# A nanobody against phosphopantetheine adenylyltransferase

Target, phosphopantetheine adenylyltransferase from Eubacteriales: MYNTAIYPGTFDPFTNGHLDIVKKSAKIFNEVYVVIGINNKKIRTYDIDDMRQAVEETLAECRLDNCKVIIYNGLIGQFTQDNNIDYMVRGLRNNMDYFYEENIAEVNKLINPEIEYVYFRADNVALSSSMVKELNGYGQDVSKYVPEPVFRVMKRYGEQAGQEKDRPTKPLL

Starting nanobody, numbered sequentially along its chain: EVQLVESGGGLVQAGESLRLSCAASGSIFGVKRVGWYRQPPGKQREGVAAIFPAGITDYAESVKGRFAISKANAKNTVYLQMNSLRPEDTAVYYCKVVSKFGEYWGQGTQVTVSS

Co-folded model of the target and the binder:
């Protein structure tokens, strides 16, 4: 059997916690698609194409040759049905993640009843895109929480912050 | 048994175009994607382009903007349009289908790009 999996998320930014899940997935599945979802109701901190490129560079640097990055605008369940994807990969940090993921799984299984969920235990419960953004906003060095290509994107946006100060940003606490 | 047959290769000069075709001779259930690969002289086979059943495409960096993959579902055929060809594009080009049951490869078609 040729097994394919997706790992969907907003990835704003992509963190070392996300990379760990991709690495775990790459050991199990024939192919893994890191799917950056478009959410028209949210303004991204980091442009989706900049983040796509940073994730692609990260995968190449890690020699994860069976992993690809895809930007997708639509229902993730529909993506899996249309492209004959076998597995949906999610990371779990805590019990709140489990309840949230259970609700999303029900919706996606209504769209594609054949999809199977695989959950990985997160190695660092505190690491999230929101935590990284909050620390960065306070001027902390976040380079140890994100892959280097992602950190370069984040630094570029920090250098431009004064020109974009009217952009809505949400405190992450 | 499913056979993949590539066609459309040949000898062209740099800057010219070719269109490769890959036709399947049977039913392939659970198609996950179709791709083009190439093997340059004395080198390992490398990925060129891929297309998903829903039409999403992916390209090697060296061919982005020059090559376009497409499909004709009614003809059970996948195409690779190769524009602005360079001598470095010289290779045997292979079609691959990835399905739930495994991978299927064509026999290849030679593309030679002269200076």
């Amino acid at each position: 059997m040729y097994n394919t999996a997706i790992y969907p998320g907003t990835f704003d930014p992509f963190t070392n916690g996300h990379l760990d899940i991709v690495k775990k997935s790459a050991k199990i599945f024939n192919e893994v698609y890191v799917v950056i979802g478009i959410n028209n109701k949210k303004i991204r901190t980091y442009d989706i194409d900049d983040m796509r490129q940073a994730v692609e560079e990260t995968l190449a640097e890690c020699r994860l040759d069976n992993c690809k990055v895809i930007i997708y605008n639509g229902l993730i369940g529909q993506f899996t049905q249309d492209n004959n994807i076998d597995y949906m990969v999610r990371g779990l940090r805590n019990n709140m993640d489990y309840f949230y993921e259970e609700n999303i799984a029900e919706v996606n299984k209504l769209i594609n009843p054949e999809i199977e969920y695989v959950y990985f235990r997160a190695d660092n419960v505190a690491l999230s895109s929101s935590m990284v953004k909050e620390l960065n906003g306070y001027g902390q060095d976040v380079s140890k929480y994100v892959p280097e290509p992602v950190f370069r994107v984040m630094k570029r946006y920090g250098e431009q912050a004064g020109q974009e100060k009217d952009r809505p940003t949400k405190p992450l606490l | 048994e499913v056979q993949l047959v590539e066609s459309g290769g040949g000898l062209v000069q740099a800057g010219e175009s070719l269109r490769l075709s890959c036709a399947a001779s049977g039913s392939i259930f659970g198609v996950k994607r179709v791709g083009w690969y190439r093997q340059p002289p004395g080198k390992q086979r490398e990925g060129v382009a891929a297309i998903f059943p829903a039409g999403i495409t992916d390209y090697a960096e060296s061919v982005k903007g020059r090559f376009a993959i497409s499909k004709a579902n009614a003809k059970n055929t996948v195409y690779l349009q190769m524009n602005s060809l360079r001598p470095e594009d010289t290779a045997v080009y292979y079609c691959k289908v990835v399905s739930k049951f495994g991978e299927y490869w064509g026999q290849g078609t030679q593309v030679t790009v002269s200076s």

All structures and binding outcomes here are computer predictions, not measurements.

## 1. p.Phe52Tyr, p.Gly102Leu and p.Glu103Tyr

In the binder's CDR2, Phe52 lay against target Tyr33, Ile70 and Asn83. In CDR3, Glu103 rested on target Tyr2, which Gly102 grazed. The binder bearing all three substitutions was predicted to stick far worse than the starting design. No reliable complex emerged, and no single substitution could be blamed.

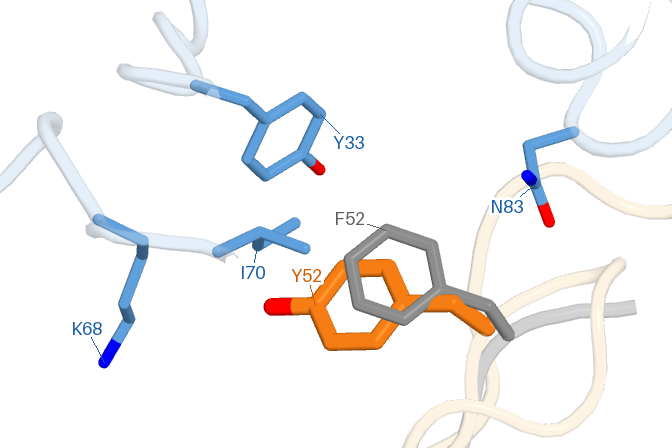
p.Phe52Tyr overlaid on the earlier pose, with the old side chain gray, the new one orange, and target Tyr33, Lys68, Ile70 and Asn83 blue. Throughout, dashed lines are the polar contacts of just the one model drawn; the discussion ignores those that don't recur across predictions.

## 2. p.Gly30Arg

Gly30, in CDR1, only brushed target Asn84. With the substitution applied, predicted binding was roughly maintained, and the starting design remained the running best. Arginine hydrogen-bonded to Asn84, but CDR2 gained some packing and lost some, so the changes may have cancelled.

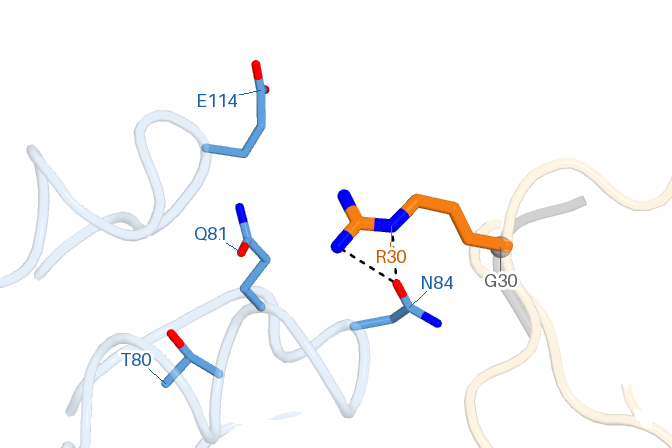
p.Gly30Arg with target Thr80, Gln81, Asn84 and Glu114.

## 3. p.Val31Asn

Val31, in CDR1, hydrogen-bonded through its backbone to target Asn84. Following the substitution, modelled binding was severely impaired, with no dependable placement of the binder. Any residue offers a backbone, so valine's branched, nonpolar side chain may have helped shape the loop.

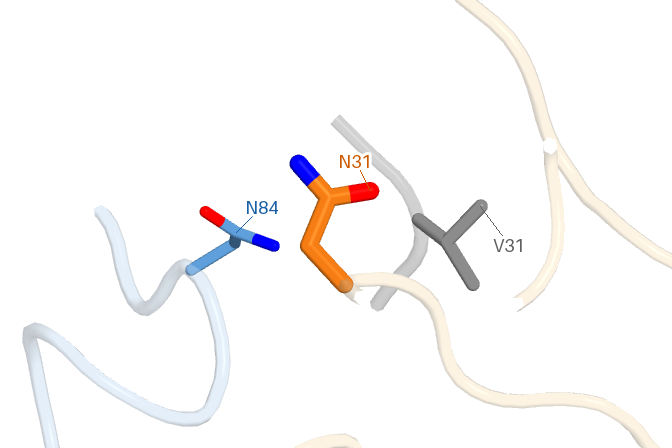
p.Val31Asn overlaid on the earlier pose beside target Asn84.

## 4. p.Phe52Leu and p.Ala54Gly

Phe52 touched target Tyr33, Ile70 and Asn83, while the backbone of Ala54, also in CDR2, hydrogen-bonded to Asn83. All told, this variant was predicted to bind more strongly, and it became the running best. Leu52 gave up only the Ile70 contact, and Gly54 kept the backbone bond. Less bulk perhaps let the loop settle against the target, though either substitution could have been responsible.

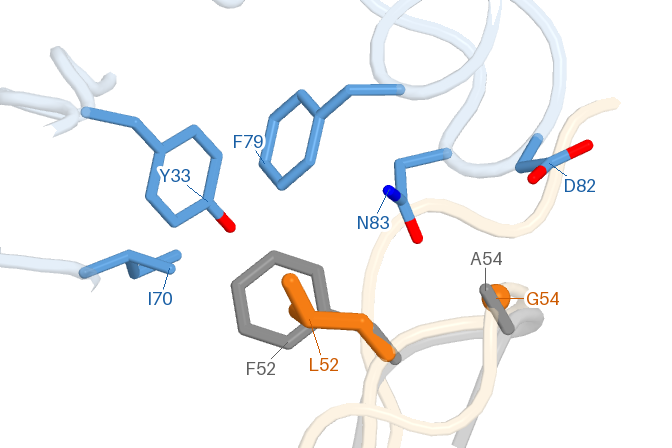
p.Phe52Leu and p.Ala54Gly with target Tyr33, Ile70, Phe79, Asp82 and Asn83.

## 5. p.Leu52Ile and p.Gly54Arg

Leu52 leaned on target Tyr33 and Asn83, and Gly54 held the backbone bond to Asn83. The prediction for the pair: a much worse binder than the running best. The complex could not be modelled with confidence. Isoleucine's branch near the backbone or arginine's length may have crowded the loop.

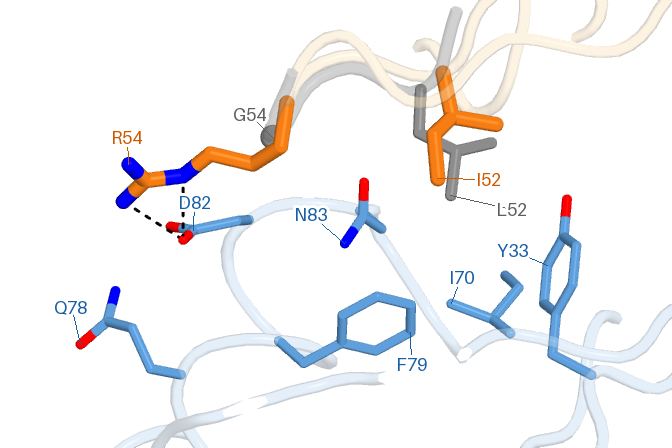
p.Leu52Ile and p.Gly54Arg with target Tyr33, Ile70, Gln78, Phe79, Asp82 and Asn83.

## 6. p.Lys32Arg, p.Arg33Gly and p.Val98Phe

Lys32, in CDR1, lay against target Tyr2 and Thr4, hydrogen-bonded to Thr4 and the Asn84 backbone, and formed a salt bridge with Asp86. Binder Arg33 paired with target Glu31, though near the like-charged Lys68, and Val98 in CDR3 touched target Tyr2.

The triple variant was expected to stick far worse than the running best, and had no credible pose. Removing a salt bridge, replacing a well-connected lysine or adding bulk could each have contributed.

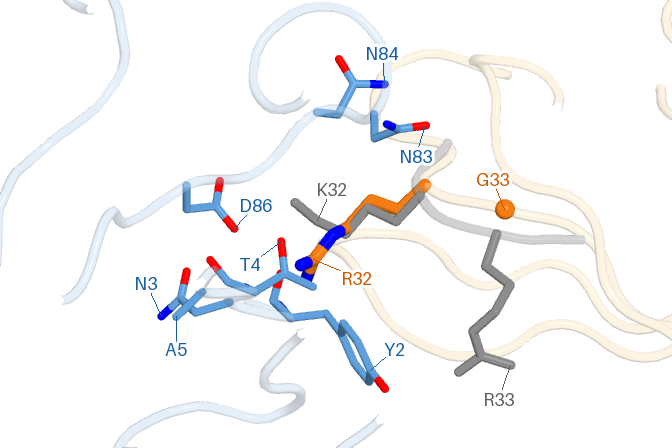
p.Lys32Arg and p.Arg33Gly overlaid on the earlier pose, with target Tyr2, Thr4, Asn84 and Asp86.

## 7. p.Gly30Arg, p.Phe101Arg and p.Glu103Tyr

Gly30 and Glu103 now skimmed target Asn84 and Tyr2 respectively, while Phe101 in CDR3 rested on target Met1. With all three substitutions applied, predicted binding was enhanced, and they were carried forward.

Arg30 settled against target Asn84 and Tyr103 against target Tyr2, while Arg101 made no lasting contact. Binder Lys100 gained a hydrogen bond to target Asn3 and a salt bridge with Asp86. Added positive charge plausibly suited this acidic spot, but the credit could not be divided. Evidently p.Glu103Tyr, also present in design 1, was tolerable in this company.

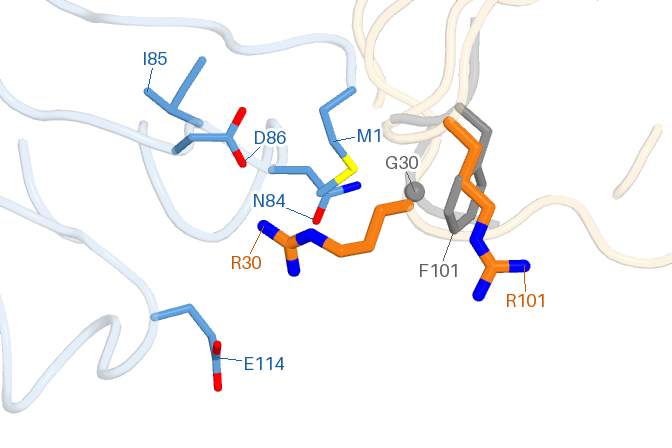
p.Gly30Arg and p.Phe101Arg with target Met1, Asn84, Ile85, Asp86 and Glu114.

## 8. p.Gly54Lys

Gly54 contacted target Asn83 through its backbone. Following the substitution, the complex showed greatly impaired predicted binding. Lysine kept that bond and lay against target Asp82 without forming a salt bridge, while binder Leu52 lost target Tyr33. The long side chain probably displaced the loop.

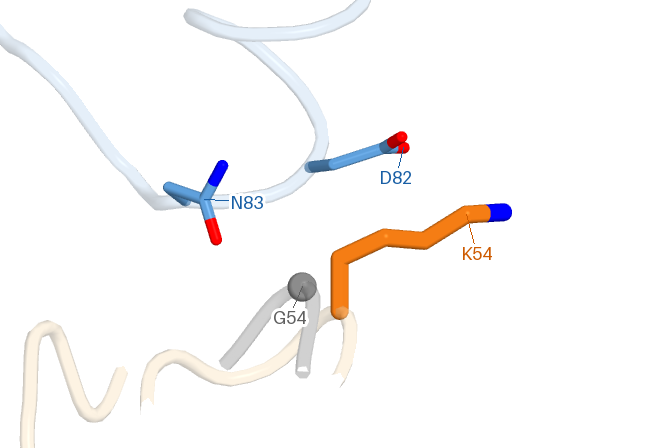
p.Gly54Lys with target Asp82 and Asn83.

## 9. p.Gly54Ile, p.Lys100Arg and p.Gly102Ser

Gly54 bonded to target Asn83, and Gly102 grazed target Tyr2. Binder Lys100 touched target Met1, paired backbones with Tyr2, hydrogen-bonded to Asn3 and formed a salt bridge with Asp86. All told, the variant was predicted to bind far more weakly than the running best. No trustworthy arrangement was found. Bulk at position 54 was again a suspect, although the CDR3 substitutions may also have hurt.

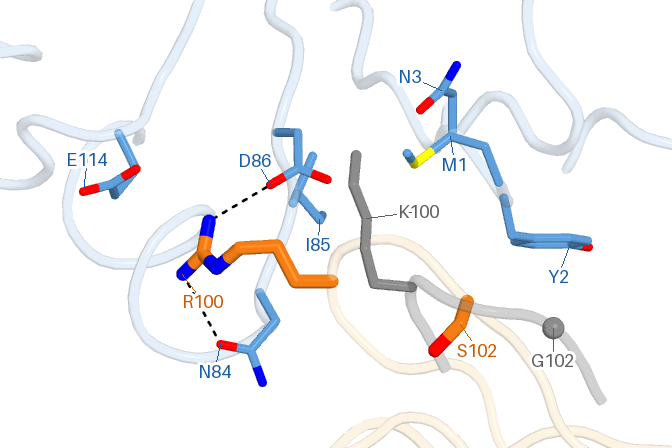
p.Lys100Arg and p.Gly102Ser with target Met1, Tyr2, Asn3 and Asp86.

## 10. p.Leu52Ser

Leu52 sat against target Tyr33 and Asn83. The computed verdict: a better binder, and the new running best. Serine traded that packing for a hydrogen bond to Asn83, and binder Gly54 gained a backbone-to-backbone bond with target Asp82. A short polar side chain apparently let CDR2 fit more closely against the target helix carrying these two residues.

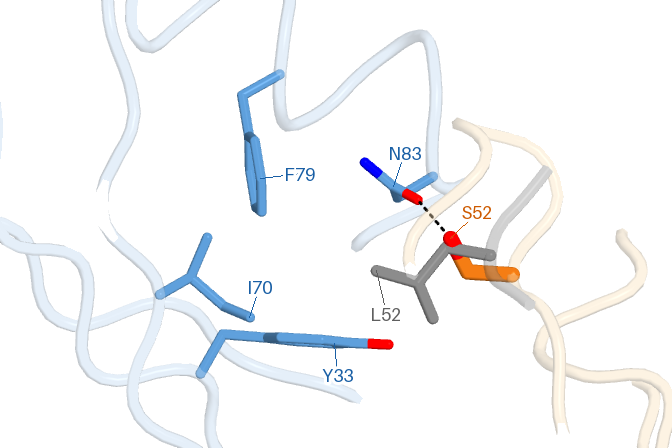
p.Leu52Ser with target Tyr33, Ile70, Phe79 and Asn83.

## 11. p.Val31Ala and p.Asp58Gly

Val31 made its backbone bond to target Asn84, and Asp58 in CDR2 formed a salt bridge with target Lys68. The binder bearing both substitutions was predicted to stick far worse than the running best. Its placement was uncertain; losing the charge pair, valine's support of the loop, or both may have been the cause.

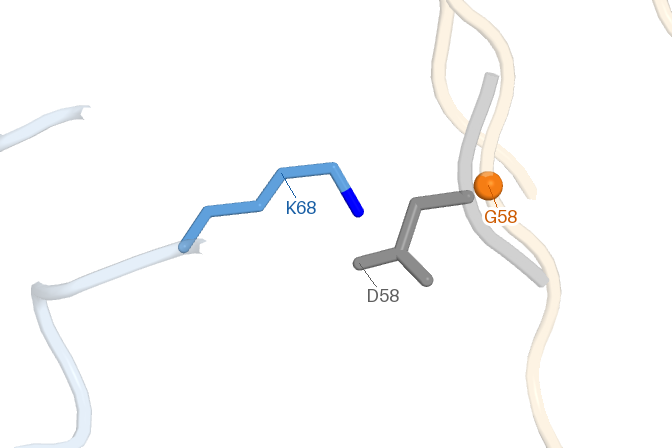
p.Asp58Gly overlaid on the earlier pose beside target Lys68.

## 12. p.Gly54Leu

The Gly54 backbone now bonded to both target Asp82 and Asn83. With leucine in place, predicted binding was sharply reduced. Leu54 packed against target Phe79 and Asn83 but lost the Asp82 bond. Binder Ser52 also lost its bond to Asn83, Ile56 its contact with Phe79, and Lys32 its packing against target Thr4. The new hydrophobic contact seemed to come at the expense of its neighbours' fit.

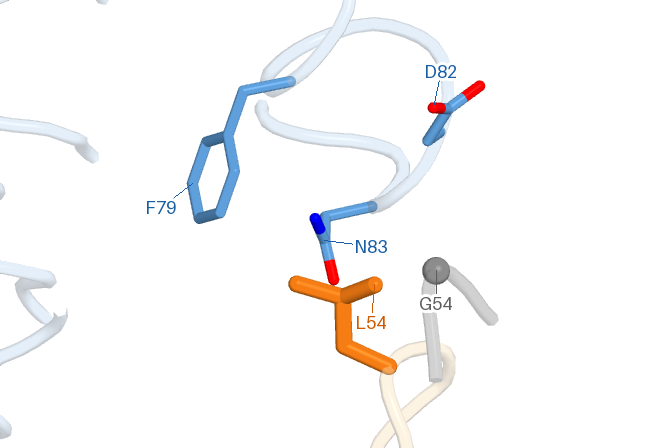
p.Gly54Leu with target Phe79, Asp82 and Asn83.

## 13. p.Ser52Gln

Ser52 hydrogen-bonded to target Asn83. Following the substitution, modelled binding was far poorer than that of the running best. Glutamine lay against target Tyr33 and made no bond to Asn83. Polarity alone was therefore insufficient, and serine's short reach probably mattered.

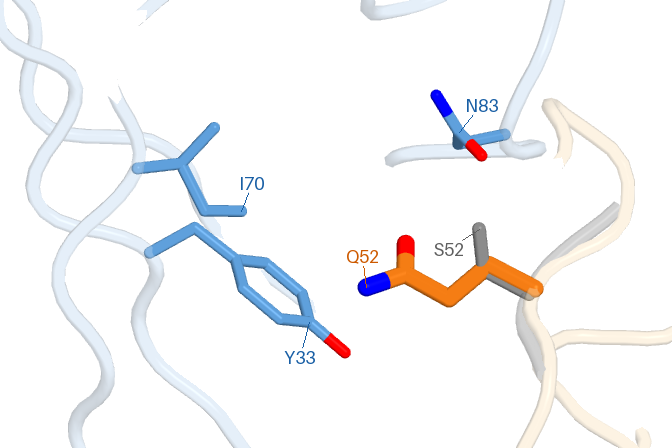
p.Ser52Gln with target Tyr33, Ile70 and Asn83.

## 14. p.Ser99Ala

Ser99, in CDR3, had only a glancing contact with target Tyr2. All told, the variant was predicted to bind about as well as the running best, which stayed in place. Alanine made the same faint contact, suggesting that the hydroxyl contributed little.

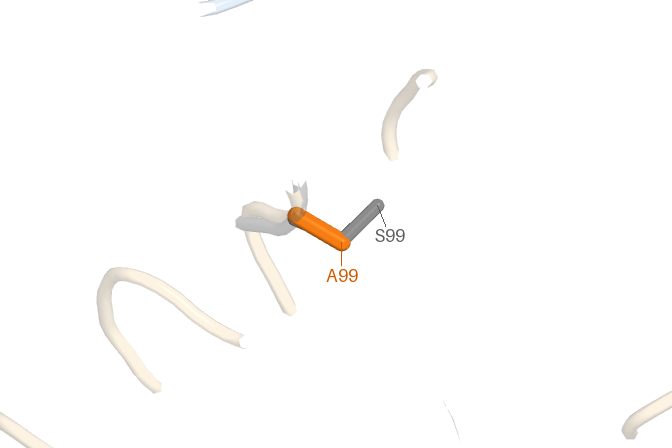
p.Ser99Ala, with no target residue near enough to draw.

## 15. p.Arg30Pro and p.Asp58Gly

Arg30 by now lay against target Asn84, hydrogen-bonded to the Asn84 and Ile85 backbones, and formed a salt bridge with Asp86. Binder Asp58 paired with target Lys68. The predicted result: a far worse binder.

Pro30 kept only the Asn84 packing, Gly58 had no stable contact, and binder Lys100 stopped packing against target Asp86. Losing two salt bridges and the hydrogen bonds probably explained the drop, though neither substitution was tested alone.

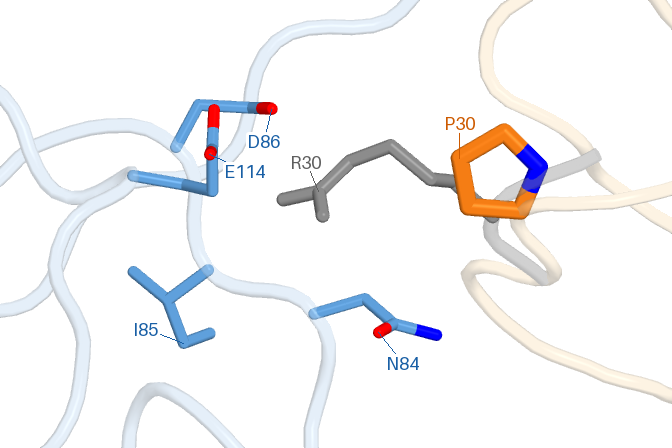
p.Arg30Pro with target Asn84, Ile85, Asp86 and Glu114.

## What the target wants from a binder

Design 10 was the overall best, with a confidently modelled interface and far better predicted binding than the start. It carried p.Gly30Arg, p.Phe52Ser, p.Ala54Gly, p.Phe101Arg and p.Glu103Tyr.

Final sequence: EVQLVESGGGLVQAGESLRLSCAASGSIFRVKRVGWYRQPPGKQREGVAAISPGGITDYAESVKGRFAISKANAKNTVYLQMNSLRPEDTAVYYCKVVSKRGYYWGQGTQVTVSS

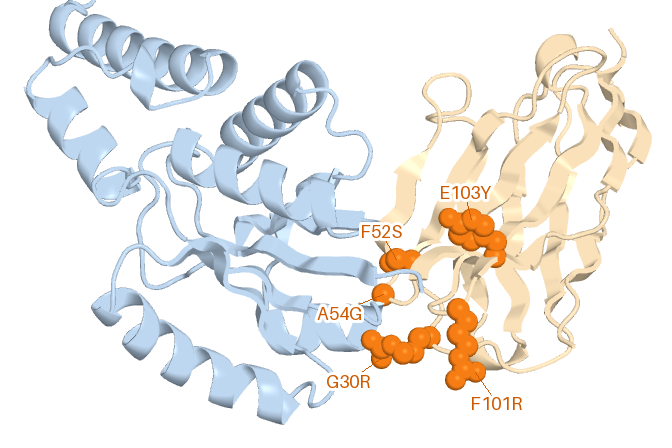
The final complex, with the target pale blue, the binder pale orange and the changed side chains as orange spheres.

The predictions favored a compact CDR2 against target Asp82 and Asn83, with serine at binder position 52 and glycine at 54. Around target Asp86 they favored positive, hydrogen-bonding side chains: binder Arg30, Lys32 and Lys100, although Arg30 alone had brought no clear gain. Binder Arg33 and Asp58 complemented target Glu31 and Lys68. Nonpolar or aromatic groups supplied the packing, with binder Pro53 on target Asn83, Ile56 on target Ile70 and Phe79, and Val98 and Tyr103 on target Tyr2. Binder position 99 accepted serine or alanine.

The predictions most clearly disfavored large side chains at binder position 54, glutamine at 52 and asparagine in place of Val31. Both designs lacking Asp58 also fared poorly, though each carried another substitution.